User: The target is CobU, a bifunctional adenosylcobalamin biosynthesis protein from Bacillaceae: MTWVNSYDELLASPVNTMNGTVIIYGIEAVIQSFMNDDDPRKSFYKWLDQWLNWEKETAQSKLVLIGVDVGKGVVPIEKEKRNYRDLVGWCYQDVVKEATRVDIIWYGLNQQLK
The starting design is this antibody Fv: VH: EVQLVESGGGLVQPGKSLKLSCEASGFTYDNKSMHWVRQAPGRGLESVAYINGAGSTIKYADAVKGRFTVSRDNAKNLLFLQMNILKSEDTAMYYCARYGNYRTYWGQGTMVTVSS VL: DIQMTQSPSSLPASLGDRVTINCQASQDIYYGVNWYQQKPGKAPKLLIYYANDRADGVPSRFSGSGSGRDSSFTISSLESEDIGSYYCQQSYSDLFTFGPGTKLEIK

Computed backbone of the complex, before any changes:
């Protein structure tokens, strides 16, 4: 089992020696790293696609993505913070469509949505 | 340099079988998905079969399901297509292909002709 | 299977023209569309991947756009070497599917 904390290190793609379960924590930080790209949603999709392909190609592999809900609270006044919030929402929808299982963790309790 | 070389094509009668091979060379083998794609004379490209790097996931086009079998030998860098119960509509140039993120590799093709 | 349609099927054009080929998928394929050029008797050559990324060595006159179900491929100024057949291909699912092709001819 491999844990990747995206706040400590942004792992751009799978490493050839990775196998088993890989857990990528903080995917909202991965999304933030693409904010200055011409098409950040596409950049995140390409990042996600590399990991989905790794899971598909590698025997007995499993990918787990962990992100925080950035859409709670008052809508930010600053345009850049609104754009990031919207992008995270769109990217999370893209992840949910590809996922076989989705859980929300709330006060230490999980609720399975898929 | 990466090279893919197909072999095993030829003239066969309807209802007979043929086995195609694809040998990969010139690269570090890394368990990538492989594809068989065919093209009938004067027609467009048609995917035939998919096999993932580990060989655990296999997909076929509807037109060949139940008749064709794809397999691979990763130790020898070989890809195979066993074609059974061949029909005239299977007449085509058969390519093996390997896809990367920004590159694709195609063989030169091997011609399969199914005719009485 | 994800079905791909492509238009036009035949495209006569003059040197220097801007030409556009359209492709439509039967479901959302996000950015999972590639474009190929094929010369007679040759294997297909990848031009565009992930909808609008050019493959290595592909001239800048070739471009792609679109996402979701609708994609297009453009040659900004047609050159004589661009004669051939062009195919869109979805790379979203395990089993790829191709559009029926567009035959580009210089008139």
């Amino acid at each position: 089992m491999t844990w990747v904390n995206s706040y400590d290190e942004l792992l751009a793609s799978p490493v050839n020696t990775m196998n088993g379960t890989v857990i990528i924590y903080g995917i909202e930080a991965v999304i933030q790293s693409f904010m200055n790209d011409d098409d950040p949603r596409k950049s995140f999709y390409k990042w996600l696609d590399q990991w989905l392909n790794w899971e598909k190609e590698t025997a007995q592999s499993k990918l787990v993505l962990i992100g925080v809900d950035v859409g709670k609270g008052v809508v930010p006044i600053e345009k850049e913070k609104r754009n990031y919030r919207d992008l995270v929402g769109w990217c999370y929808q893209d992840v949910v469509k590809e996922a076989t299982r989705v859980d929300i963790i709330w006060y230490g309790l999980n609720q399975q949505l898929k | 340099e990466v090279q893919l070389v197909e072999s095993g094509g030829g003239l066969v009668q309807p209802g007979k079988s043929l086995k195609l091979s694809c040998e990969a060379s010139g690269f570090t083998y890394d368990n990538k998905s492989m594809h068989w794609v065919r093209q009938a004379p004067g027609r467009g490209l048609e995917s035939v079969a998919y096999i993932n790097g580990a060989g655990s996931t296999i997909k076929y086009a509807d037109a060949v399901k139940g008749r064709f079998t794809v397999s691979r030998d990763n130790a020898k860098n070989l890809l195979f297509l066993q074609m059974n119960i061949l029909k005239s509509e299977d007449t085509a140039m058969y390519y093996c292909a390997r896809y990367g993120n920004y590159r694709t590799y195609w063989g030169q093709g091997t011609m399969v002709t199914v005719s009485s | 299977d994800i079905q791909m349609t492509q238009s036009p099927s035949s495209l006569p054009a003059s040197l220097g023209d801007r030409v556009t080929i359209n492709c439509q998928a039967s479901q959302d394929i996000y950015y999972g569309v590639n474009w190929y050029q094929q010369k007679p008797g040759k294997a297909p050559k990848l031009l565009i991947y992930y909808a609008n990324d050019r493959a290595d060595g592909v001239p800048s006159r070739f471009s792609g756009s679109g996402s979701g179900r609708d994609s297009s491929f453009t040659i900004s100024s047609l050159e004589s070497e661009d004669i051939g057949s062009y195919y869109c291909q979805q790379s979203y699912s395990d089993l790829f599917t191709f559009g029926p092709g567009t035959k580009l001819e210089i008139k």
How does it sit?

Model: All structures and binding outcomes here come from computation, not measurement. Numbering is sequential along each chain; antibody residues carry VH or VL, and unlabelled ones are the target's.

The Fv lies against a mostly helical surface. VL Y30 and VL Y31 flank Y45, VL Y92 hydrogen-bonds to E98, and the second VL loop meets K42, K46 and D49. The first two VH loops hydrogen-bond to K56 and E57.

User: VH N31 grazes E57, and VL Y30 rests against Y45, D94 and K97. Would VH N31R + VL Y30F tighten or loosen the grip?

Model: Tighten it, the model predicts, so this becomes the working design. VH R31 finds no lasting partner, and VL F30 keeps the same three contacts. The hydroxyl seems dispensable, but the contacts don't explain the gain.

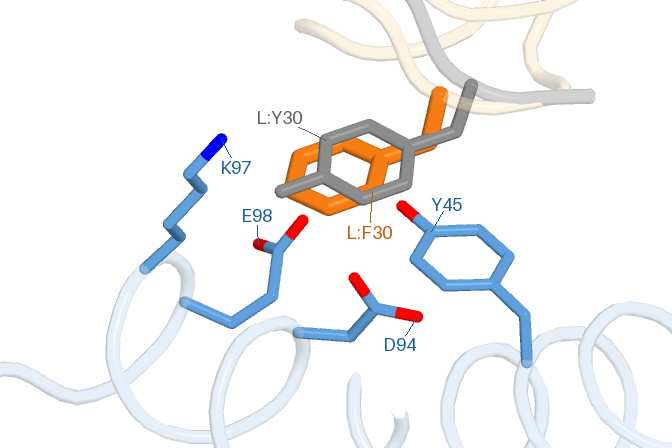
VL Y30F beside Y45, D94, K97 and E98, with the old side chain gray, the new one orange and target residues blue. Throughout, dashed lines are the polar contacts of just the one model drawn; some don't hold up in repeat predictions, and the text doesn't count them.

User: VH Y50 brushes K56, and VL Y31 lies against K42 and Y45. In the model, does VH Y50L + VL Y31D tighten or loosen the complex?

Model: It loosens the modelled complex greatly, leaving no reliable placement. Aspartate might seem suited to K42, but losing the ring against Y45 may matter more. The VH mutation could also contribute.

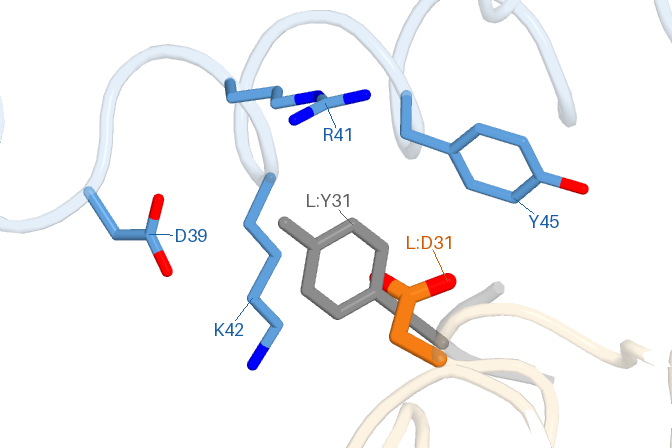
VL Y31D laid onto the earlier pose, near D39, R41, K42 and Y45.

User: VL N52 hydrogen-bonds to K42, which VL Y31 also touches. Could VL Y31E + VL N52D weaken the interaction?

Model: Yes, predicted binding is far weaker, again with no trustworthy pose. Both designs replace the VL 31 ring with an acid, suggesting that charge cannot substitute for packing, though neither isolates that change.

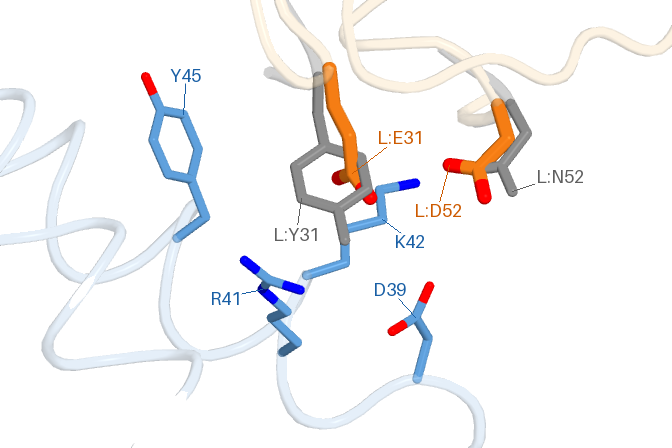
VL Y31E + VL N52D laid onto the earlier pose, near D39, R41, K42 and Y45.

User: VL F30 touches Y45, D94 and K97, while VL Y92 packs and hydrogen-bonds with E98. Is VL F30Y + VL Y92F better, worse or the same as the working design?

Model: Worse, by prediction. VL Y30 misses D94, and VL F92 only skims Y45 and E98, although VL Y50 gains contact with Y45. The lost hydrogen bond to E98 is a plausible cause.

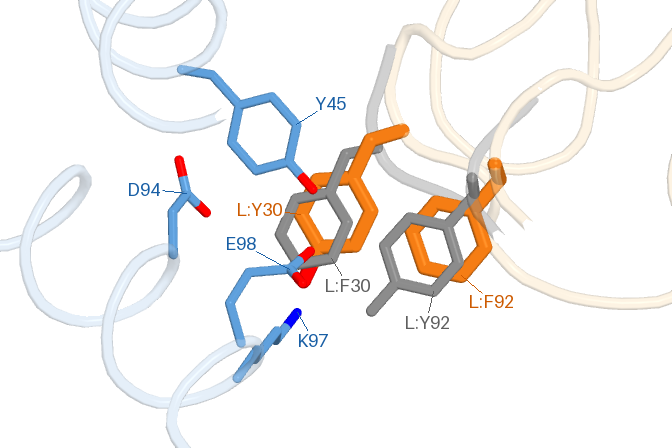
VL F30Y + VL Y92F with Y45, D94, K97 and E98.

User: VH Y102 leans on K46, and VL D28 forms a salt bridge with K97. Would VH Y102N + VL D28Y tighten or loosen the grip?

Model: Neither, the model suggests, so the working design stays. VH N102 loses steady contact and VL Y28 hardly reaches K97. New hydrogen bonds from VH R31 to N16, N19 and T58 may compensate.

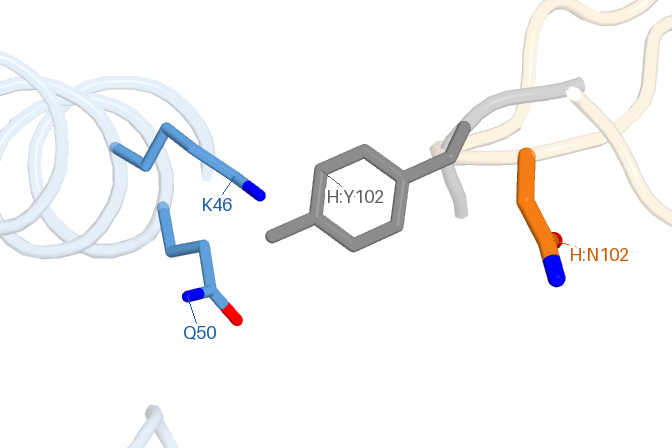
VH Y102N near K46 and Q50.

User: With VH Y102 still on K46 and VL F30 on Y45, D94 and K97, does VH Y102E + VL F30Y tighten or loosen the modelled complex?

Model: Neither; predicted binding is about the same, and nothing carries forward. VH E102 has no stable partner, VH N101 gains a hydrogen bond to N53, and VL Y30 keeps all three contacts. Tyrosine looks tolerable there, which points toward VL Y92F as the earlier problem.

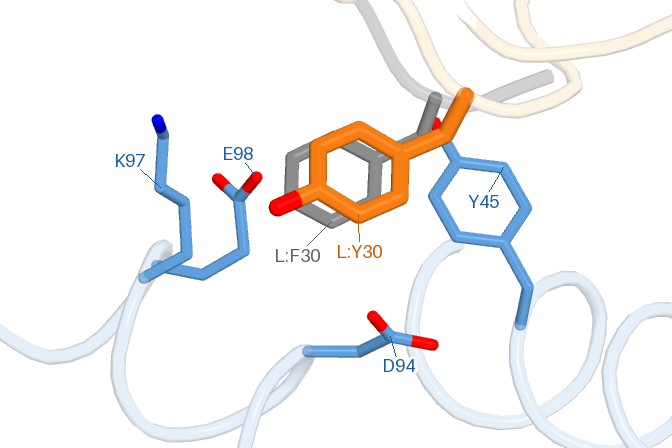
VL F30Y among Y45, D94, K97 and E98.

User: VH D30 has no steady contact, VH G53 binds E57 through its backbone, and VL Y92 hydrogen-bonds to E98. Could VH D30S + VH G53S + VL Y92F weaken the interaction?

Model: Yes, it is predicted to weaken it. VH S30 stays free, and VH S53 adds contacts with E57, but VH A54 loses its backbone bond there. VL F92 touches E98 without hydrogen-bonding. Either loss could matter.

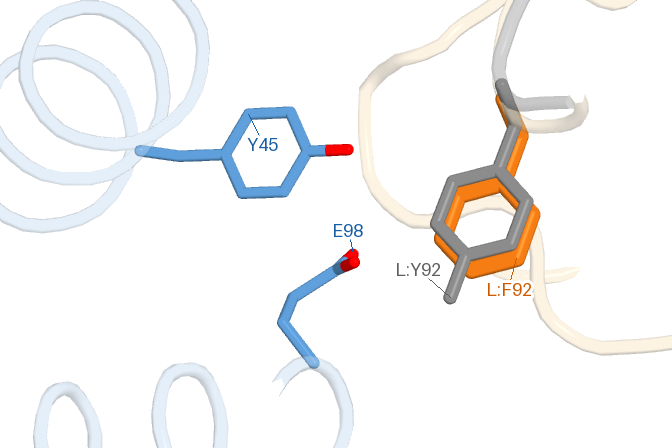
VL Y92F beside Y45 and E98.

User: VL Y31 sits against K42 and Y45, and VL Y92 against E98. Is VL Y31W + VL Y92K better, worse or the same?

Model: Better in the model, and it becomes the working design. VL W31 extends the packing to R41, while VL K92 forms a salt bridge with E98 and a hydrogen bond to Y45. VH Y102, VL F30 and VL Y50 also gain contacts. The broader ring and the complementary charge may both help.

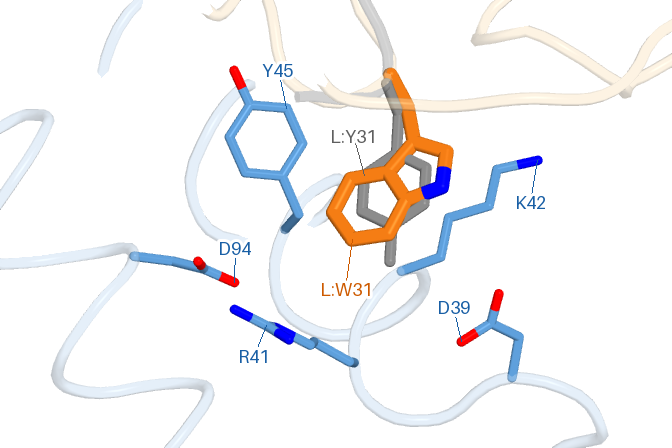
VL Y31W with D39, R41, K42, Y45 and D94.

User: VH D30 grazes N16, VH Y102 now packs and hydrogen-bonds with K46 and Q50, and VL G32 makes no lasting contact. Would VH D30N + VH Y102F + VL G32L tighten or loosen the grip?

Model: The prediction is a tighter grip, so all three join the working design. VH N30 has no steady partner, VH F102 lies across K46, D49 and Q50, and VL L32 reaches Y45. Added nonpolar packing plausibly outweighs the lost hydrogen bonds.

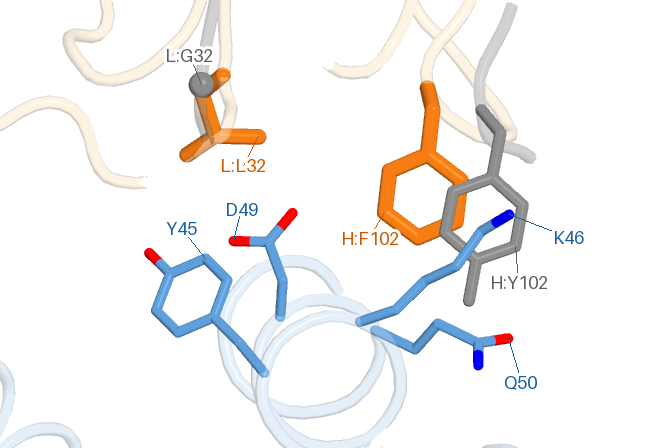
VH Y102F + VL G32L against Y45, K46, D49 and Q50.

User: VH S33 hydrogen-bonds to E57 through backbone and side chain, and VH A54 bonds to the E57 backbone and touches A59. Does VH S33Q + VH A54S tighten or loosen the modelled complex?

Model: Neither; computed binding is essentially unchanged, so the working design stands. VH Q33 keeps both bonds and adds packing, while VH S54 only brushes E57 and A59. VL Y50 gains a bond to the K42 backbone. Gains and losses may cancel.

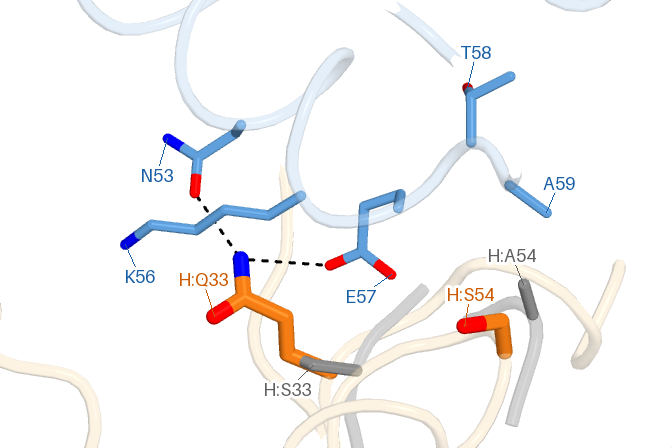
VH S33Q + VH A54S near K56, E57, T58 and A59.

User: VL F30 now spans Y45, D94, K97 and E98, and VL L32 touches Y45. Could VL F30L + VL L32I weaken the interaction?

Model: Yes, the predicted weakening is large. Both new residues touch only Y45, and VH R31 gaining bonds to N19 and T58 does not rescue the design. Leucine probably lacks the breadth to bridge the two target helices as the ring does.

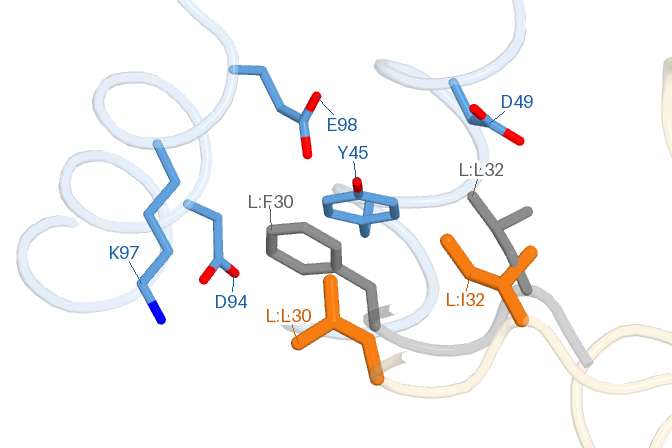
VL F30L + VL L32I with Y45, D49, D94, K97 and E98.

User: VH R31 skims E57, while VL Y50 packs and hydrogen-bonds with K42 and K46. Is VH R31Q + VL Y50M better, worse or the same?

Model: Better, as computed, making it the working design. VH Q31 still only skims E57. VL M50 keeps the packing and its backbone bond to K42 but loses the bond to K46. Flexible methionine may suit the lysines' hydrocarbon stems, though the contacts show no clear cause.

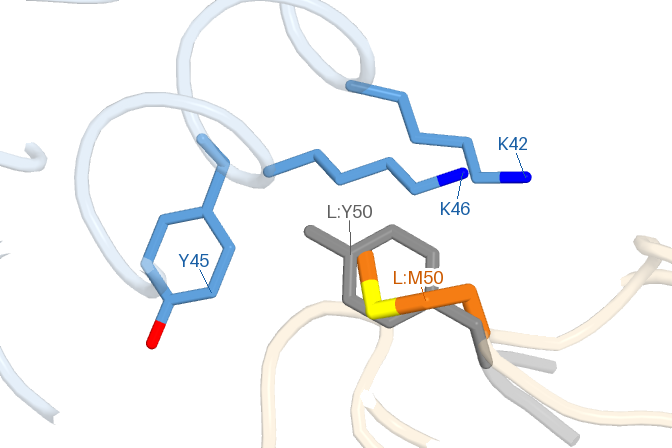
VL Y50M beside K42, Y45 and K46.

User: VH N52 hydrogen-bonds to the K56 backbone, VH F102 covers K46, D49 and Q50, and VL F30 bridges Y45 to D94, K97 and E98. Would VH N52Y + VH F102N + VL F30M tighten or loosen the grip?

Model: Loosen it greatly, the model predicts. VH Y52 packs against K56 and E57, but VH S33, VH G53 and VH A54 lose their backbone bonds to E57. VH N102 loses contact, and VL M30 reaches only Y45 and D94. With three patches disturbed, no one mutation can be blamed.

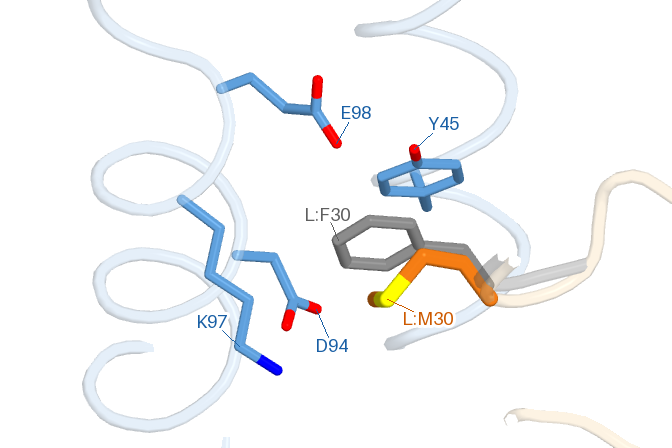
VL F30M among Y45, D94, K97 and E98.

User: VH S33 holds E57, and VH Y99 lightly touches D49 and N53. Does VH S33R + VH Y99D tighten or loosen the modelled complex?

Model: It loosens the modelled complex. VH R33 gains a salt bridge with E57 and a hydrogen bond to N53, but loses its backbone bond. VH D99 has no steady contact, and VH F102 loses D49. The salt bridge apparently cannot repay these losses.

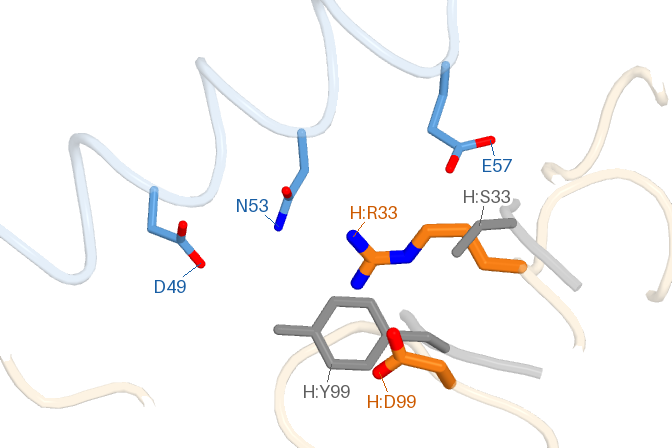
VH S33R + VH Y99D near D49, N53 and E57.

User: VL F30 covers Y45, D94, K97 and E98, and VL N52 hydrogen-bonds to K42. Could VL F30S + VL N52Q weaken the interaction?

Model: Yes, severely, by prediction. VL Q52 preserves the bond to K42, whereas VL S30 touches only Y45, so the missing ring is the likelier cause.

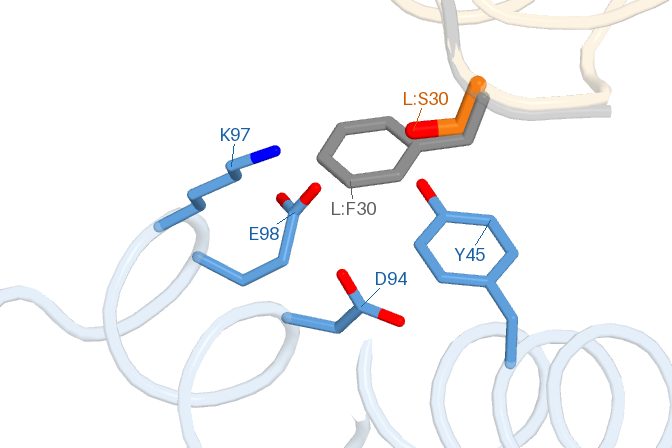
VL F30S with Y45, D94, K97 and E98.

User: VH G53 binds E57 through its backbone, and VH F102 rests on K46, D49 and Q50. Is VH G53T + VH F102M better, worse or the same?

Model: Worse in the model. VH M102 keeps only K46. VH T53 and VH Y50 add bonds to E57, but VH S33, VH N52 and VH A54 lose backbone-mediated bonds to the target. As with serine, a side chain at VH 53 may displace the loop; reduced packing could also contribute.

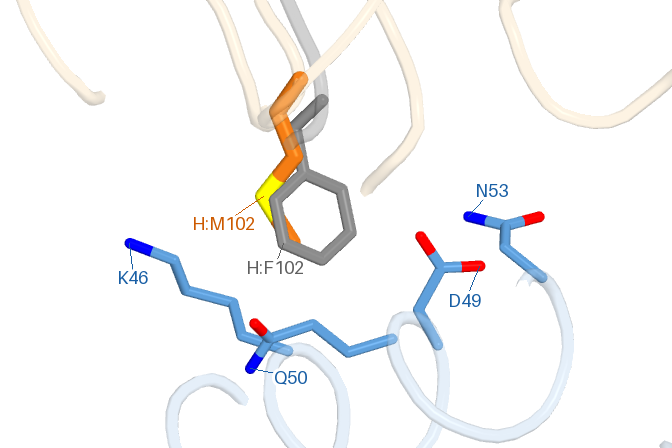
VH F102M near K46, D49, Q50 and N53.

User: VH Q31 brushes E57, and VH S33 hydrogen-bonds to it twice. Would VH Q31H + VH S33Y tighten or loosen the grip?

Model: The expected grip is looser. VH H31 has no stable contact. VH Y33 packs and hydrogen-bonds with E57 but loses its backbone bond, while VH N52 and VH A54 lose their holds. The bulky ring may push these loops away.

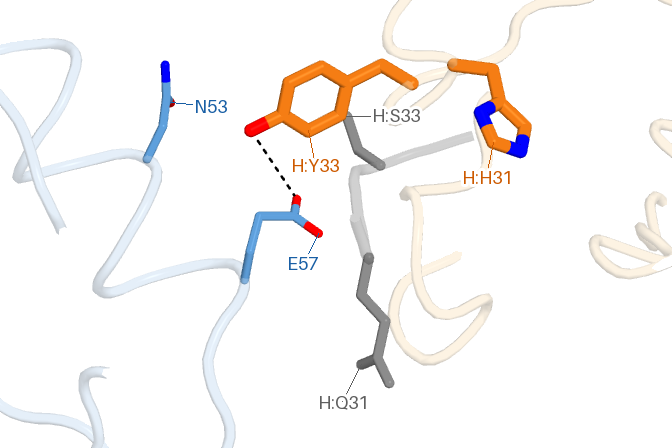
VH Q31H + VH S33Y beside N53 and E57.

User: Which design is best overall?

Model: The working design, predicted to bind far better than the start, with a confidently modelled interface. It carries VH D30N + VH N31Q + VH Y102F and VL Y30F + VL Y31W + VL G32L + VL Y50M + VL Y92K.

Its sequence is: VH: EVQLVESGGGLVQPGKSLKLSCEASGFTYNQKSMHWVRQAPGRGLESVAYINGAGSTIKYADAVKGRFTVSRDNAKNLLFLQMNILKSEDTAMYYCARYGNFRTYWGQGTMVTVSS VL: DIQMTQSPSSLPASLGDRVTINCQASQDIFWLVNWYQQKPGKAPKLLIYMANDRADGVPSRFSGSGSGRDSSFTISSLESEDIGSYYCQQSKSDLFTFGPGTKLEIK

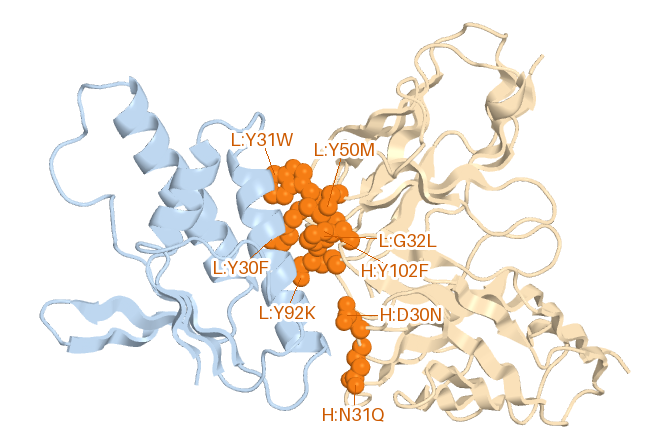
The final complex, with the target pale blue, the binder pale orange and side chains that differ from the start as orange spheres.

User: What does this target want from a binder?

Model: The predictions favor packing around Y45: an aromatic ring at VL 30 reaching D94, K97 and E98, tryptophan at VL 31, and leucine at VL 32. Methionine at VL 50 and phenylalanine at VH 102 cover the neighboring surface around K46.

Polar partners surround that core. VL K92 pairs with E98, VL D53 with K42 and K46, and VL D94 with K56; the VL D28 bridge to K97 seems more expendable. Around K56 and E57, the predictions favor intact backbone hydrogen bonds, with serine or glutamine at VH 33, asparagine at VH 52, glycine at VH 53 and alanine at VH 54.

Since mutations come in groups, each preference is an inference. The predictions argue against nonaromatic residues at VL 30, acids at VL 31, phenylalanine at VL 92, and added bulk that disrupts the backbone bonds to E57.